Engineer: The target is a redoxin domain-containing protein from Saccharomycetales, with this sequence: MSLQVGDKFPSNIEFQHIPINVSEVENNNVLKCEIPTLLKLDKVFEKLADTETPNVLIVAVPGAFTPTCTENHIPPYLEHLSDLKAEKHIGAVIIIATNDAFVLNAWGKLLIKDAIKNVASIKEANGPSVYFASDVNGSFSKSFDLASDKGTGIRTSRYATVIDSKDKTVKYFGVEVERGVKFSGLDAVLGAKL

The starting minibinder is: GEVDDLFDEMMEAWERFSKRAKKAAKADDDDDDDDDDDDFEYSDKYSPPFFYFLEAMSSAARFASSSDPKEAKQYLSAFKIKAKRFINLVDNN

Here is the predicted structure of the unmutated complex.
């Protein structure tokens, strides 16, 4: 099953993550981290449902530290968090891959540090909450036919989806079937009617 | 300390490795058929170094977060082995 606009997002979805505090990331050692904890999506939806920013954006990448993910796909999102919040009412941005939570935490801290160099206001933490989380064994993405075993491990497709926390309705879904970032990137989400 | 120095050396090698991969993935005006920018870890050119880097990163983070001395020793050893292999492959390829 793939995600489709208008579908109800499933309950009880969990990722593993190590929380990142964007206001402190410049001063943190990339390797000084806590152990992974659960990111329970139902709790994210509950927190945001009665706010002015009830939309949750999930962005899935084939792998942390790969060139397209690191250079072309994720940095634009991080540099435009305020636009995502103001224009699309997004209260949370959850970046996922099948890498372990330790790798994703390190990658996320490095990308946020780089984004702050271009957009210093990120460290004020006034935008959406930002998570770098592990889709453990690709189980979430696999349940929608958005992951496959590549011999060296399970990898997700490159995709983005937006869920309205109020009723858990999928408001946007875009997946890449060819090289590039056409339907899962910042421009596609900012251009969508949410 | 020695662990911090090796980690810094690994990250410097990562920067050099990423520059080569970024140049190849952008496919200059001449020819872009040699490299696979979306399946980076499955390219023969990049596979062994990239996987050593990922394993080193995971091992270093697990070492830093471990409270069990026996597990910490194992993660530290894995980090040193994988980081040095990554650096060697980057600098000798």
């Amino acid at each position: 099953m793939s995600l489709q606009v208008g579908d109800k997002f499933p309950s009880n979805i969990e990722f593993q993550h190590i929380p990142i505090n964007v206001s402190e990331v410049e001063n943190n050692n990339v390797l000084k981290c806590e152990i992974p904890t659960l990111l329970k999506l139902d709790k994210v939806f509950e927190k945001l449902a009665d706010t002015e920013t009830p939309n949750v954006l999930i962005v899935a990448v084939p792998g942390a530290f790969t060139p397209t993910c690191t250079e072309n796909h994720i940095p634009p999102y991080l540099e435009h968090l305020s636009d995502l919040k103001a224009e699309k009412h997004i209260g949370a941005v959850i970046i996922i891959a099948t890498n372990d939570a330790f790798v994703l935490n390190a990658w996320g801290k490095l990308l946020i540090k780089d984004a702050i160099k271009n957009v210093a206001s990120i460290k004020e933490a006034n935008g959406p909450s930002v998570y770098f989380a592990s889709d453990v064994n690709g189980s979430f993405s696999k349940s929608f036919d958005l992951a496959s075993d590549k011999g060296t491990g399970i990898r997700t497709s490159r995709y983005a989806t937006v869920i309205d926390s109020k009723d858990k309705t999928v408001k946007y879904f875009g997946v890449e079937v060819e090289r590039g970032v056409k339907f899962s990137g910042l421009d596609a989400v900012l251009g969508a009617k949410l | 300390g020695e662990v911090d120095d090796l980690f810094d050396e690994m990250m410097e090698a990562w920067e050099r490795f990423s520059k080569r991969a970024k140049k190849a993935a952008k496919a200059d005006d001449d020819d872009d058929d040699d490299d696979d920018d979306d399946d980076f870890e499955y390219s023969d050119k990049y596979s062994p170094p990239f996987f050593y880097f990922l394993e080193a990163m995971s091992s270093a983070a697990r070492f830093a977060s471990s409270s069990d001395p026996k597990e910490a020793k194992q993660y530290l050893s894995a980090f040193k082995i994988k980081a040095k292999r990554f650096i060697n492959l980057v600098d000798n390829n």

Analyst: All structures and effects here come from computation, not from experiment.

Engineer: What does p.Phe51Leu do in the binder's third helix?

Analyst: It is predicted to be tolerated. Phe51 packs against the target's Thr152, whereas leucine only grazes it, so that contact appears to matter little. The starting design remains the template, the one edits are made on and compared with.

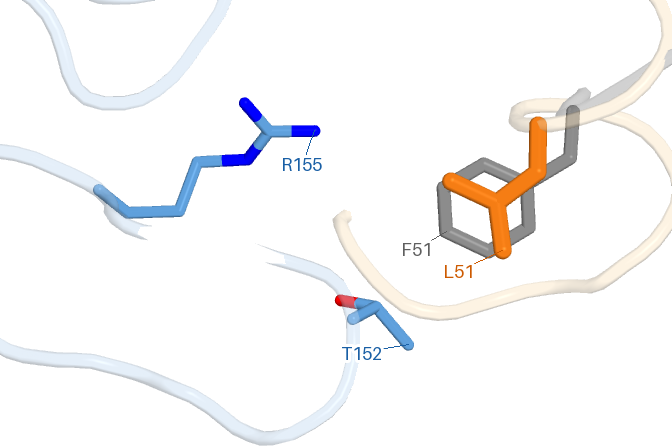
The p.Phe51Leu edit near target Thr152 and Arg155, with the old side chain gray, the new one orange and target residues blue. Only one of the repeated predictions is pictured each time, with dashes for its possible hydrogen bonds; the description keeps to bonds found in a majority of the models.

Engineer: And p.Phe40Asp/p.Tyr46Phe/p.Met57Phe/p.Ser77Val?

Analyst: The predicted effect is strongly negative, and the variant is dropped. In the template, Phe40 rests on target Thr66 and Pro67, and Met57 on target Val103 and Ala106; Tyr46 and Ser77 make no stable contact. The variant cannot be placed reliably on the target, and no single edit can be blamed.

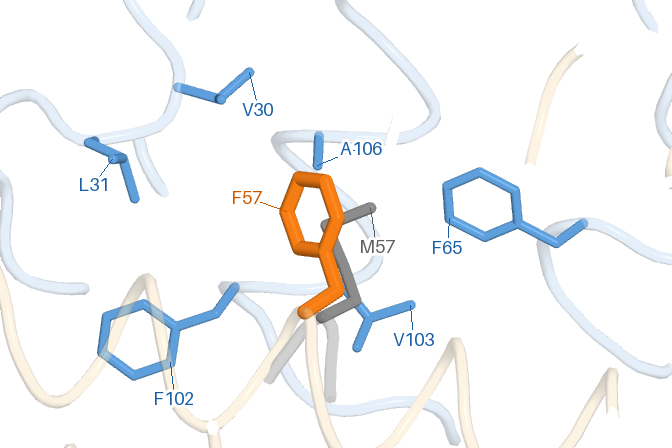
The p.Met57Phe edit amid target Val30, Leu31, Phe65, Phe102, Val103 and Ala106.

Engineer: What about p.Glu41Lys in the second helix?

Analyst: It is predicted to diminish binding sharply. Glu41 forms a salt bridge with target Arg155, and with lysine no dependable bound arrangement emerges. Reversing the charge probably turns attraction into repulsion. Glutamate stays.

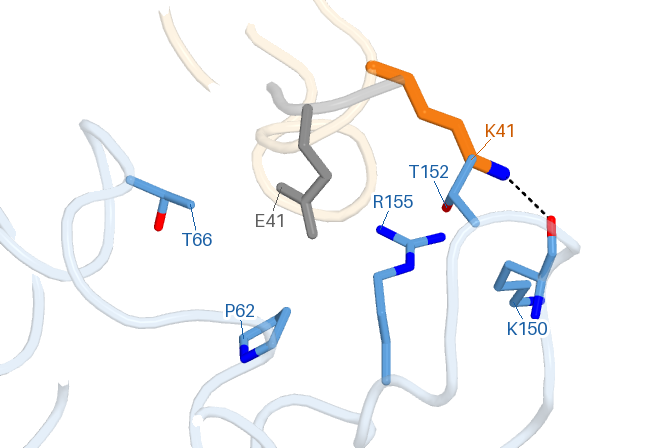
The p.Glu41Lys edit near target Thr66, Lys150, Thr152 and Arg155.

Engineer: How does p.Asp34Met fare in the acidic loop?

Analyst: It is expected to enhance affinity, and becomes the template. Asp34 has no lasting contact, and methionine merely brushes target Arg179. Elsewhere, binder Asp36, Met57 and Ser65 gain packing on target Pro67, Phe65 and Cys33, respectively, so the benefit may be indirect.

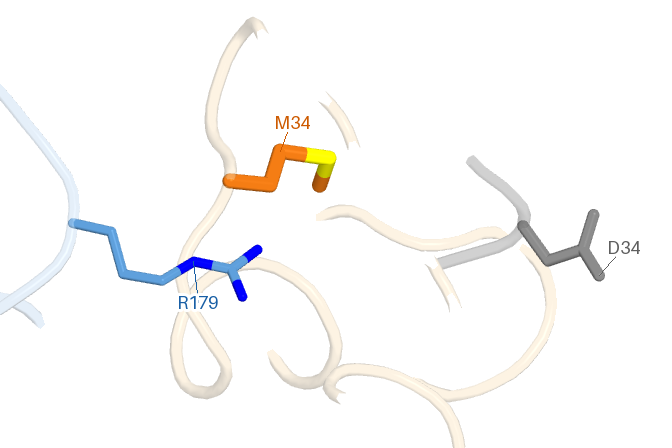
The p.Asp34Met edit near target Arg179, with the old binder overlaid on the new pose.

Engineer: And p.Asp37Phe in the second helix?

Analyst: Predicted binding is about unchanged, so it is not adopted. Asp37 hydrogen-bonds to target Thr66 and the Thr68 backbone and pairs with Arg158. Phenylalanine instead packs on target Pro62, Gly63, Thr66, Cys69 and Arg158, apparently an even trade of polar bonds for surface coverage.

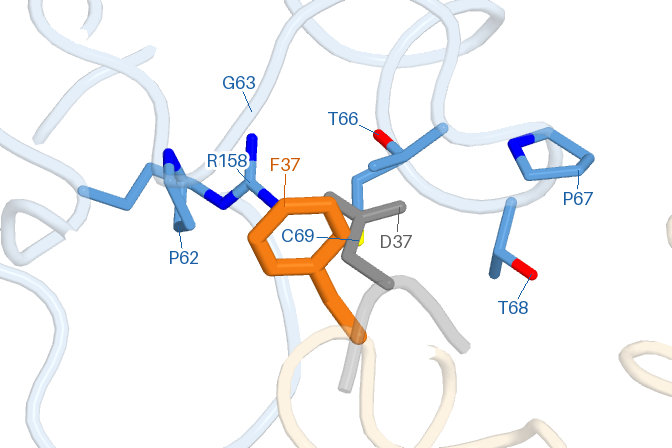
The p.Asp37Phe edit among target Pro62, Gly63, Thr66, Thr68, Cys69 and Arg158.

Engineer: What happens with p.Phe40Ala?

Analyst: This variant is predicted to bind more weakly, so Phe40 stays. Its ring covers target Pro67, which alanine cannot reach. The binder shifts: its Glu41 moves onto Pro67, while its Asp36 leaves that proline and its Asp37 leaves target Thr66. The ring probably helps seat the second helix.

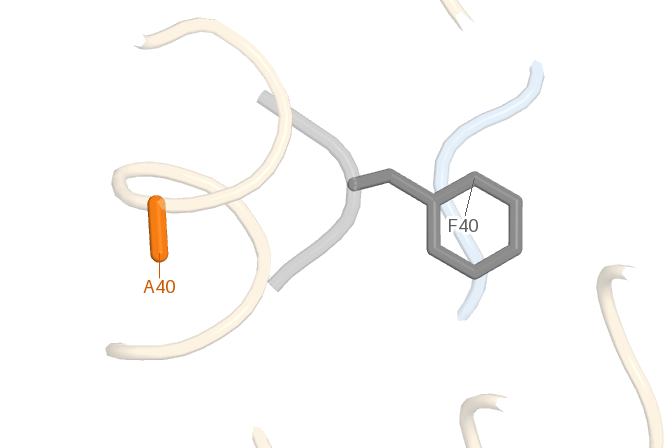
The p.Phe40Ala edit, with the old binder overlaid on the new pose and no target residue close enough to draw.

Engineer: And p.Leu54Met in the third helix?

Analyst: It is predicted to be highly damaging and is discarded. Leu54 packs on target Phe65; methionine keeps that contact and adds Val103. Binder Asp36 leaves target Pro67 and, along with Asp39, pairs with target Arg179. These contacts don't explain so large a loss, though branched leucine may fit better than flexible methionine.

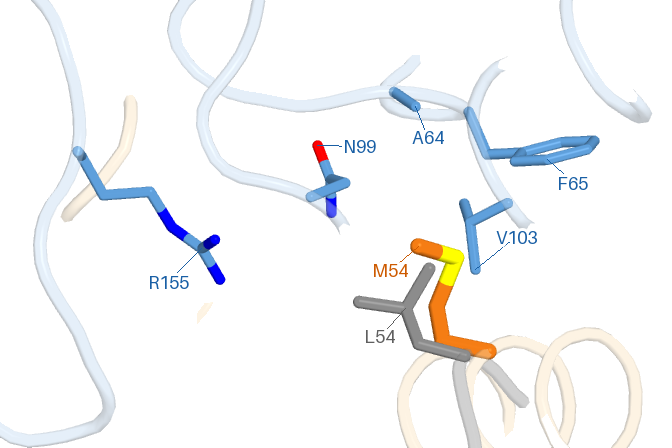
The p.Leu54Met edit near target Ala64, Phe65, Asn99 and Val103.

Engineer: What does p.Asp30His do in the loop?

Analyst: The predicted effect is positive, and histidine joins the template. Neither residue touches the target consistently, so contacts offer no explanation. Less charge crowding in the acidic loop is one possibility.

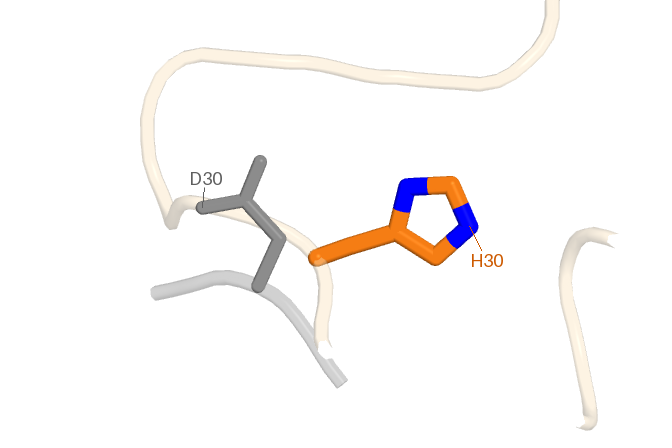
The p.Asp30His edit, with the old binder overlaid on the new pose and no target residue within drawing range.

Engineer: How about p.Ala61Met/p.Ser65Ala in the third helix?

Analyst: The pair is predicted to boost binding, and both carry forward. Ala61 touches target Cys33 and Phe102; methionine also reaches Val30, Leu31 and Ala106. Binder Ala65 keeps serine's packing on target Cys33, Glu34 and Ile35, while binder Val3 and Met57 lose contact with target Leu31 and Val30, respectively. Better filling of this hydrophobic patch is plausible, but neither edit is assessed alone.

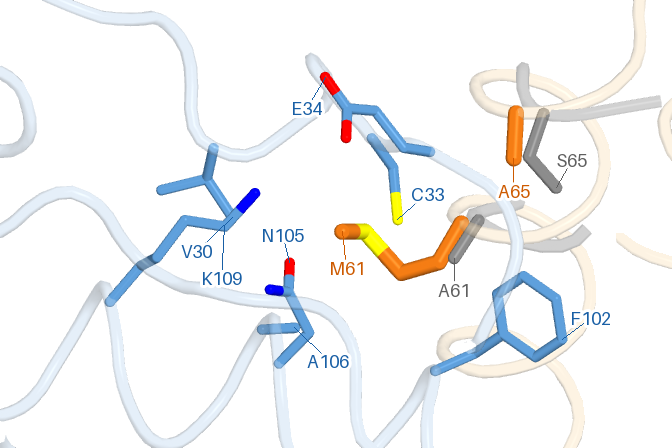
The p.Ala61Met/p.Ser65Ala edits beside target Val30, Cys33, Glu34, Phe102 and Ala106.

Engineer: And p.Lys22Arg in the first helix?

Analyst: The predicted effect is neutral, leaving the template as it is. Both residues pack against target Glu71 and form a salt bridge with it, so either positive side chain seems to serve.

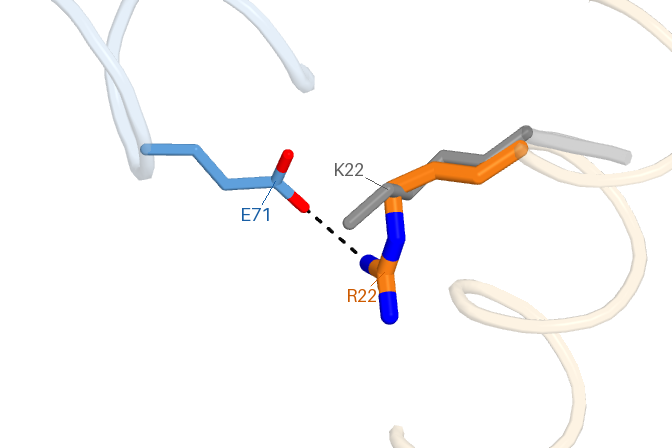
The p.Lys22Arg edit beside target Glu71.

Engineer: What about p.Asp36Val in the second helix?

Analyst: It is predicted to be tolerated, without displacing the template. Valine keeps aspartate's packing on target Pro67 but gives up its salt bridge to Arg179, which therefore looks dispensable.

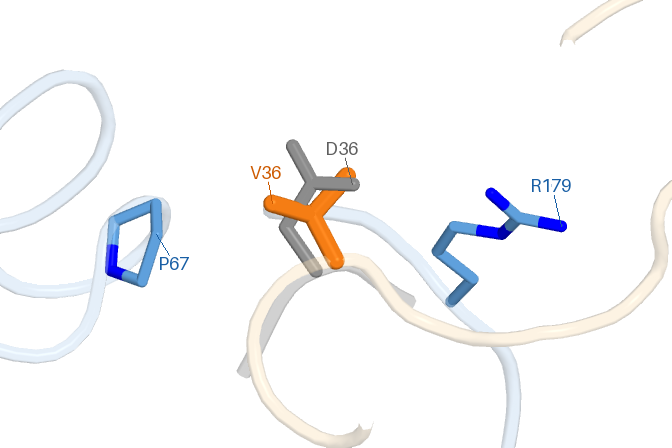
The p.Asp36Val edit near target Pro67 and Arg179.

Engineer: And p.Asp32Glu in the loop?

Analyst: Expected affinity stays about level, and Asp32 remains. It only skims target Arg179, and glutamate preserves the charge while making no regular contact.

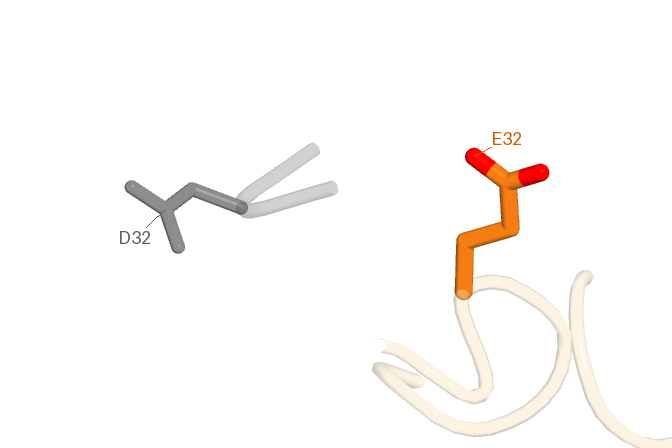
The p.Asp32Glu edit, with the old binder overlaid on the new pose and no target residue near enough to show.

Engineer: What comes of p.Trp14Tyr/p.Lys22Arg/p.Asp36Val/p.Asp39Met?

Analyst: The combination is predicted to be advantageous and becomes the template. In the first helix, Tyr14 keeps tryptophan's packing on target Phe65 and adds a hydrogen bond to its backbone. Arg22 retains the bridge to target Glu71, and now also packs on Pro67 and hydrogen-bonds to Asn72. Val36 again keeps target Pro67 and loses Arg179, while position 39 stays clear of the target. Binder Met11 and Met57 also gain packing on target Leu110 and Val103, respectively. Since p.Lys22Arg and p.Asp36Val are each neutral alone, the gain may come from the other edits or from their combination.

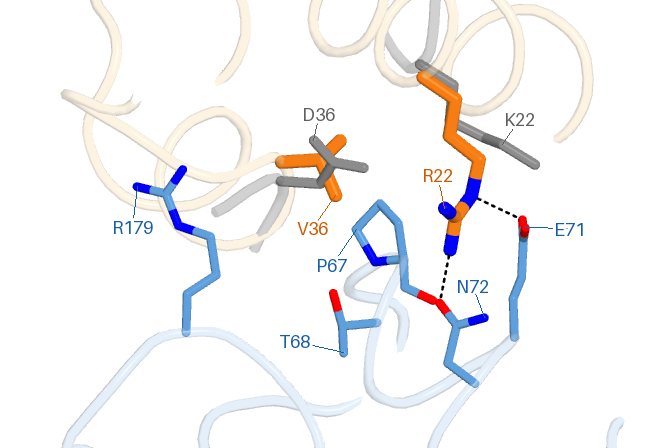
The p.Lys22Arg/p.Asp36Val edits near target Pro67, Thr68, Glu71, Asn72 and Arg179.

Engineer: How does p.Phe7Met/p.Met57Trp fare?

Analyst: It is predicted to bind about as tightly as the template, which stands. In the first helix, Phe7 covers target Val30 and Leu31, but methionine touches only Leu31. Trp57 keeps target Phe65 and Ala106 and trades Val103 for Val30, Leu31 and Leu110. Binder Met11 and Ala64 lose their contacts with target Leu110 and Leu31, so packing seems redistributed more than increased.

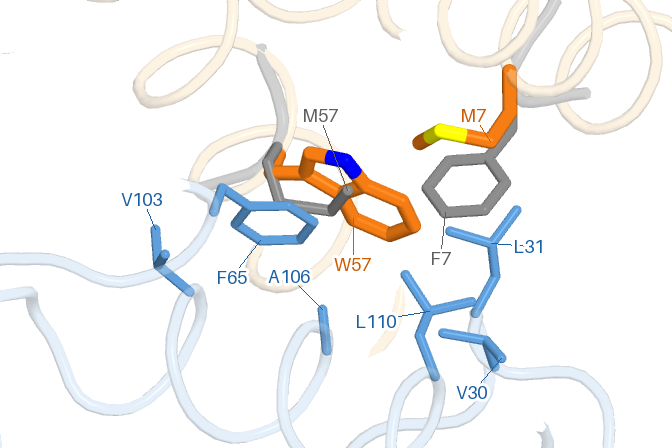
The p.Phe7Met/p.Met57Trp edits among target Val30, Leu31, Phe65, Val103, Ala106 and Leu110.

Engineer: And p.Asp33Tyr in the loop?

Analyst: The predicted effect is negligible, so it is left out. Aspartate's faint contact with target Arg179 disappears, and tyrosine finds no steady partner.

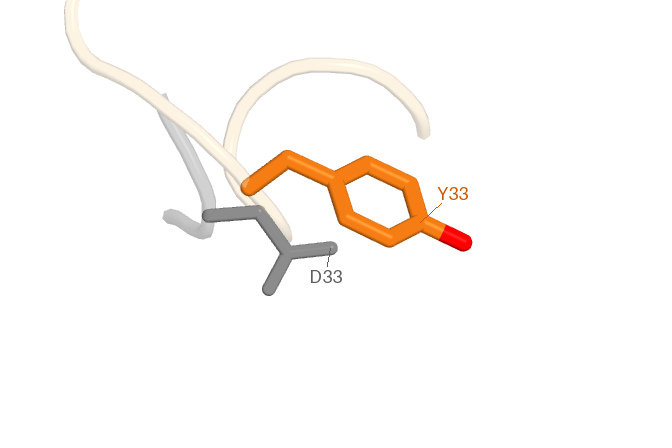
The p.Asp33Tyr edit, with no target residue close enough to draw.

Engineer: What does p.Phe40Tyr do?

Analyst: It is predicted to be tolerated, though not adopted. Both rings pack on target Thr66 and Pro67. Given the predicted loss with alanine, the ring seems to be what counts.

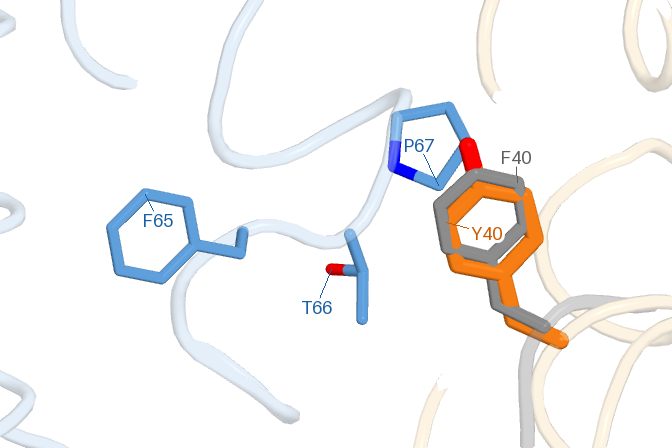
The p.Phe40Tyr edit near target Phe65, Thr66 and Pro67.

Engineer: And p.Phe50Tyr in the third helix?

Analyst: Expected affinity hardly moves, so Phe50 stays. Tyrosine keeps the packing on target Phe65 and Thr66 and adds a hydrogen bond to the Ala64 backbone. Binder Leu54 loses contact with target Phe65, which may offset that bond.

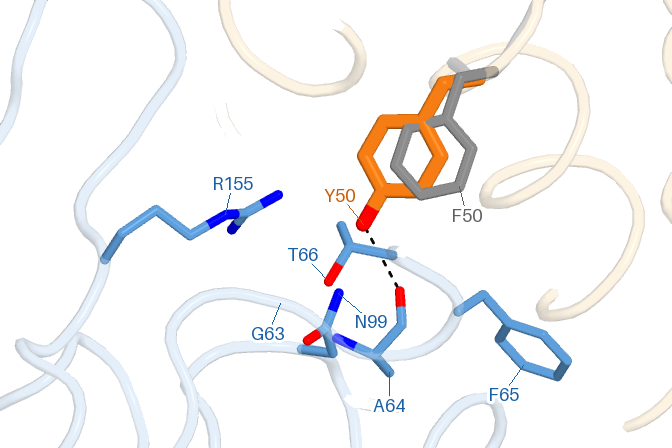
The p.Phe50Tyr edit near target Gly63, Ala64, Phe65 and Thr66.

Engineer: Which design is best overall?

Analyst: The one carrying p.Trp14Tyr/p.Lys22Arg/p.Asp30His/p.Asp34Met/p.Asp36Val/p.Asp39Met/p.Ala61Met/p.Ser65Ala. It is predicted to bind far more tightly than the start, with a confidently modelled interface. Its sequence is: GEVDDLFDEMMEAYERFSKRARKAAKADDHDDDMDVDDMFEYSDKYSPPFFYFLEAMSSAMRFAASSDPKEAKQYLSAFKIKAKRFINLVDNN

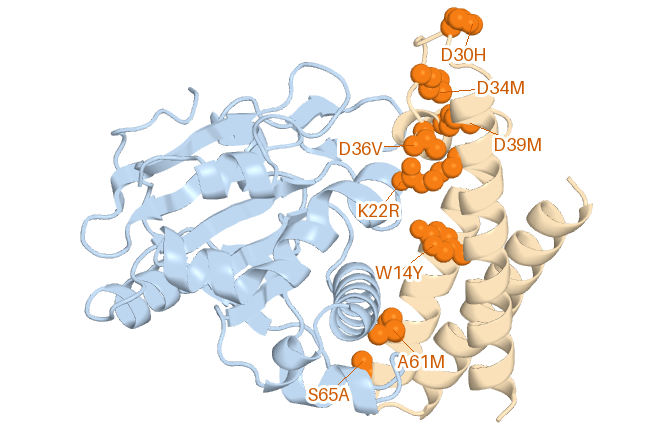
The final complex, with the target pale blue, the binder pale orange and side chains that differ from the start as orange spheres.

Engineer: So what does this target want from a binder?

Analyst: The predictions favor hydrophobic cover of target Phe65 by binder positions 14, 50, 53, 54 and 57, with leucine at 54, and an aromatic ring at 40 over target Thr66 and Pro67. They favor methionine at 61, paired with alanine at 65, on the patch around target Leu31, Cys33 and Phe102.

Around that core, the preferred design pairs its Glu41 with target Arg155 and a positive residue at 22 with target Glu71. Its Ser58 and Arg62 engage target Asp100, though neither is varied. Position 37 accepts aspartate or phenylalanine, and replacing loop aspartates helps at 30 and 34 but not at 32 or 33.

The predictions argue against lysine at 41, alanine at 40 and methionine at 54, and against assuming that extra contacts mean tighter binding.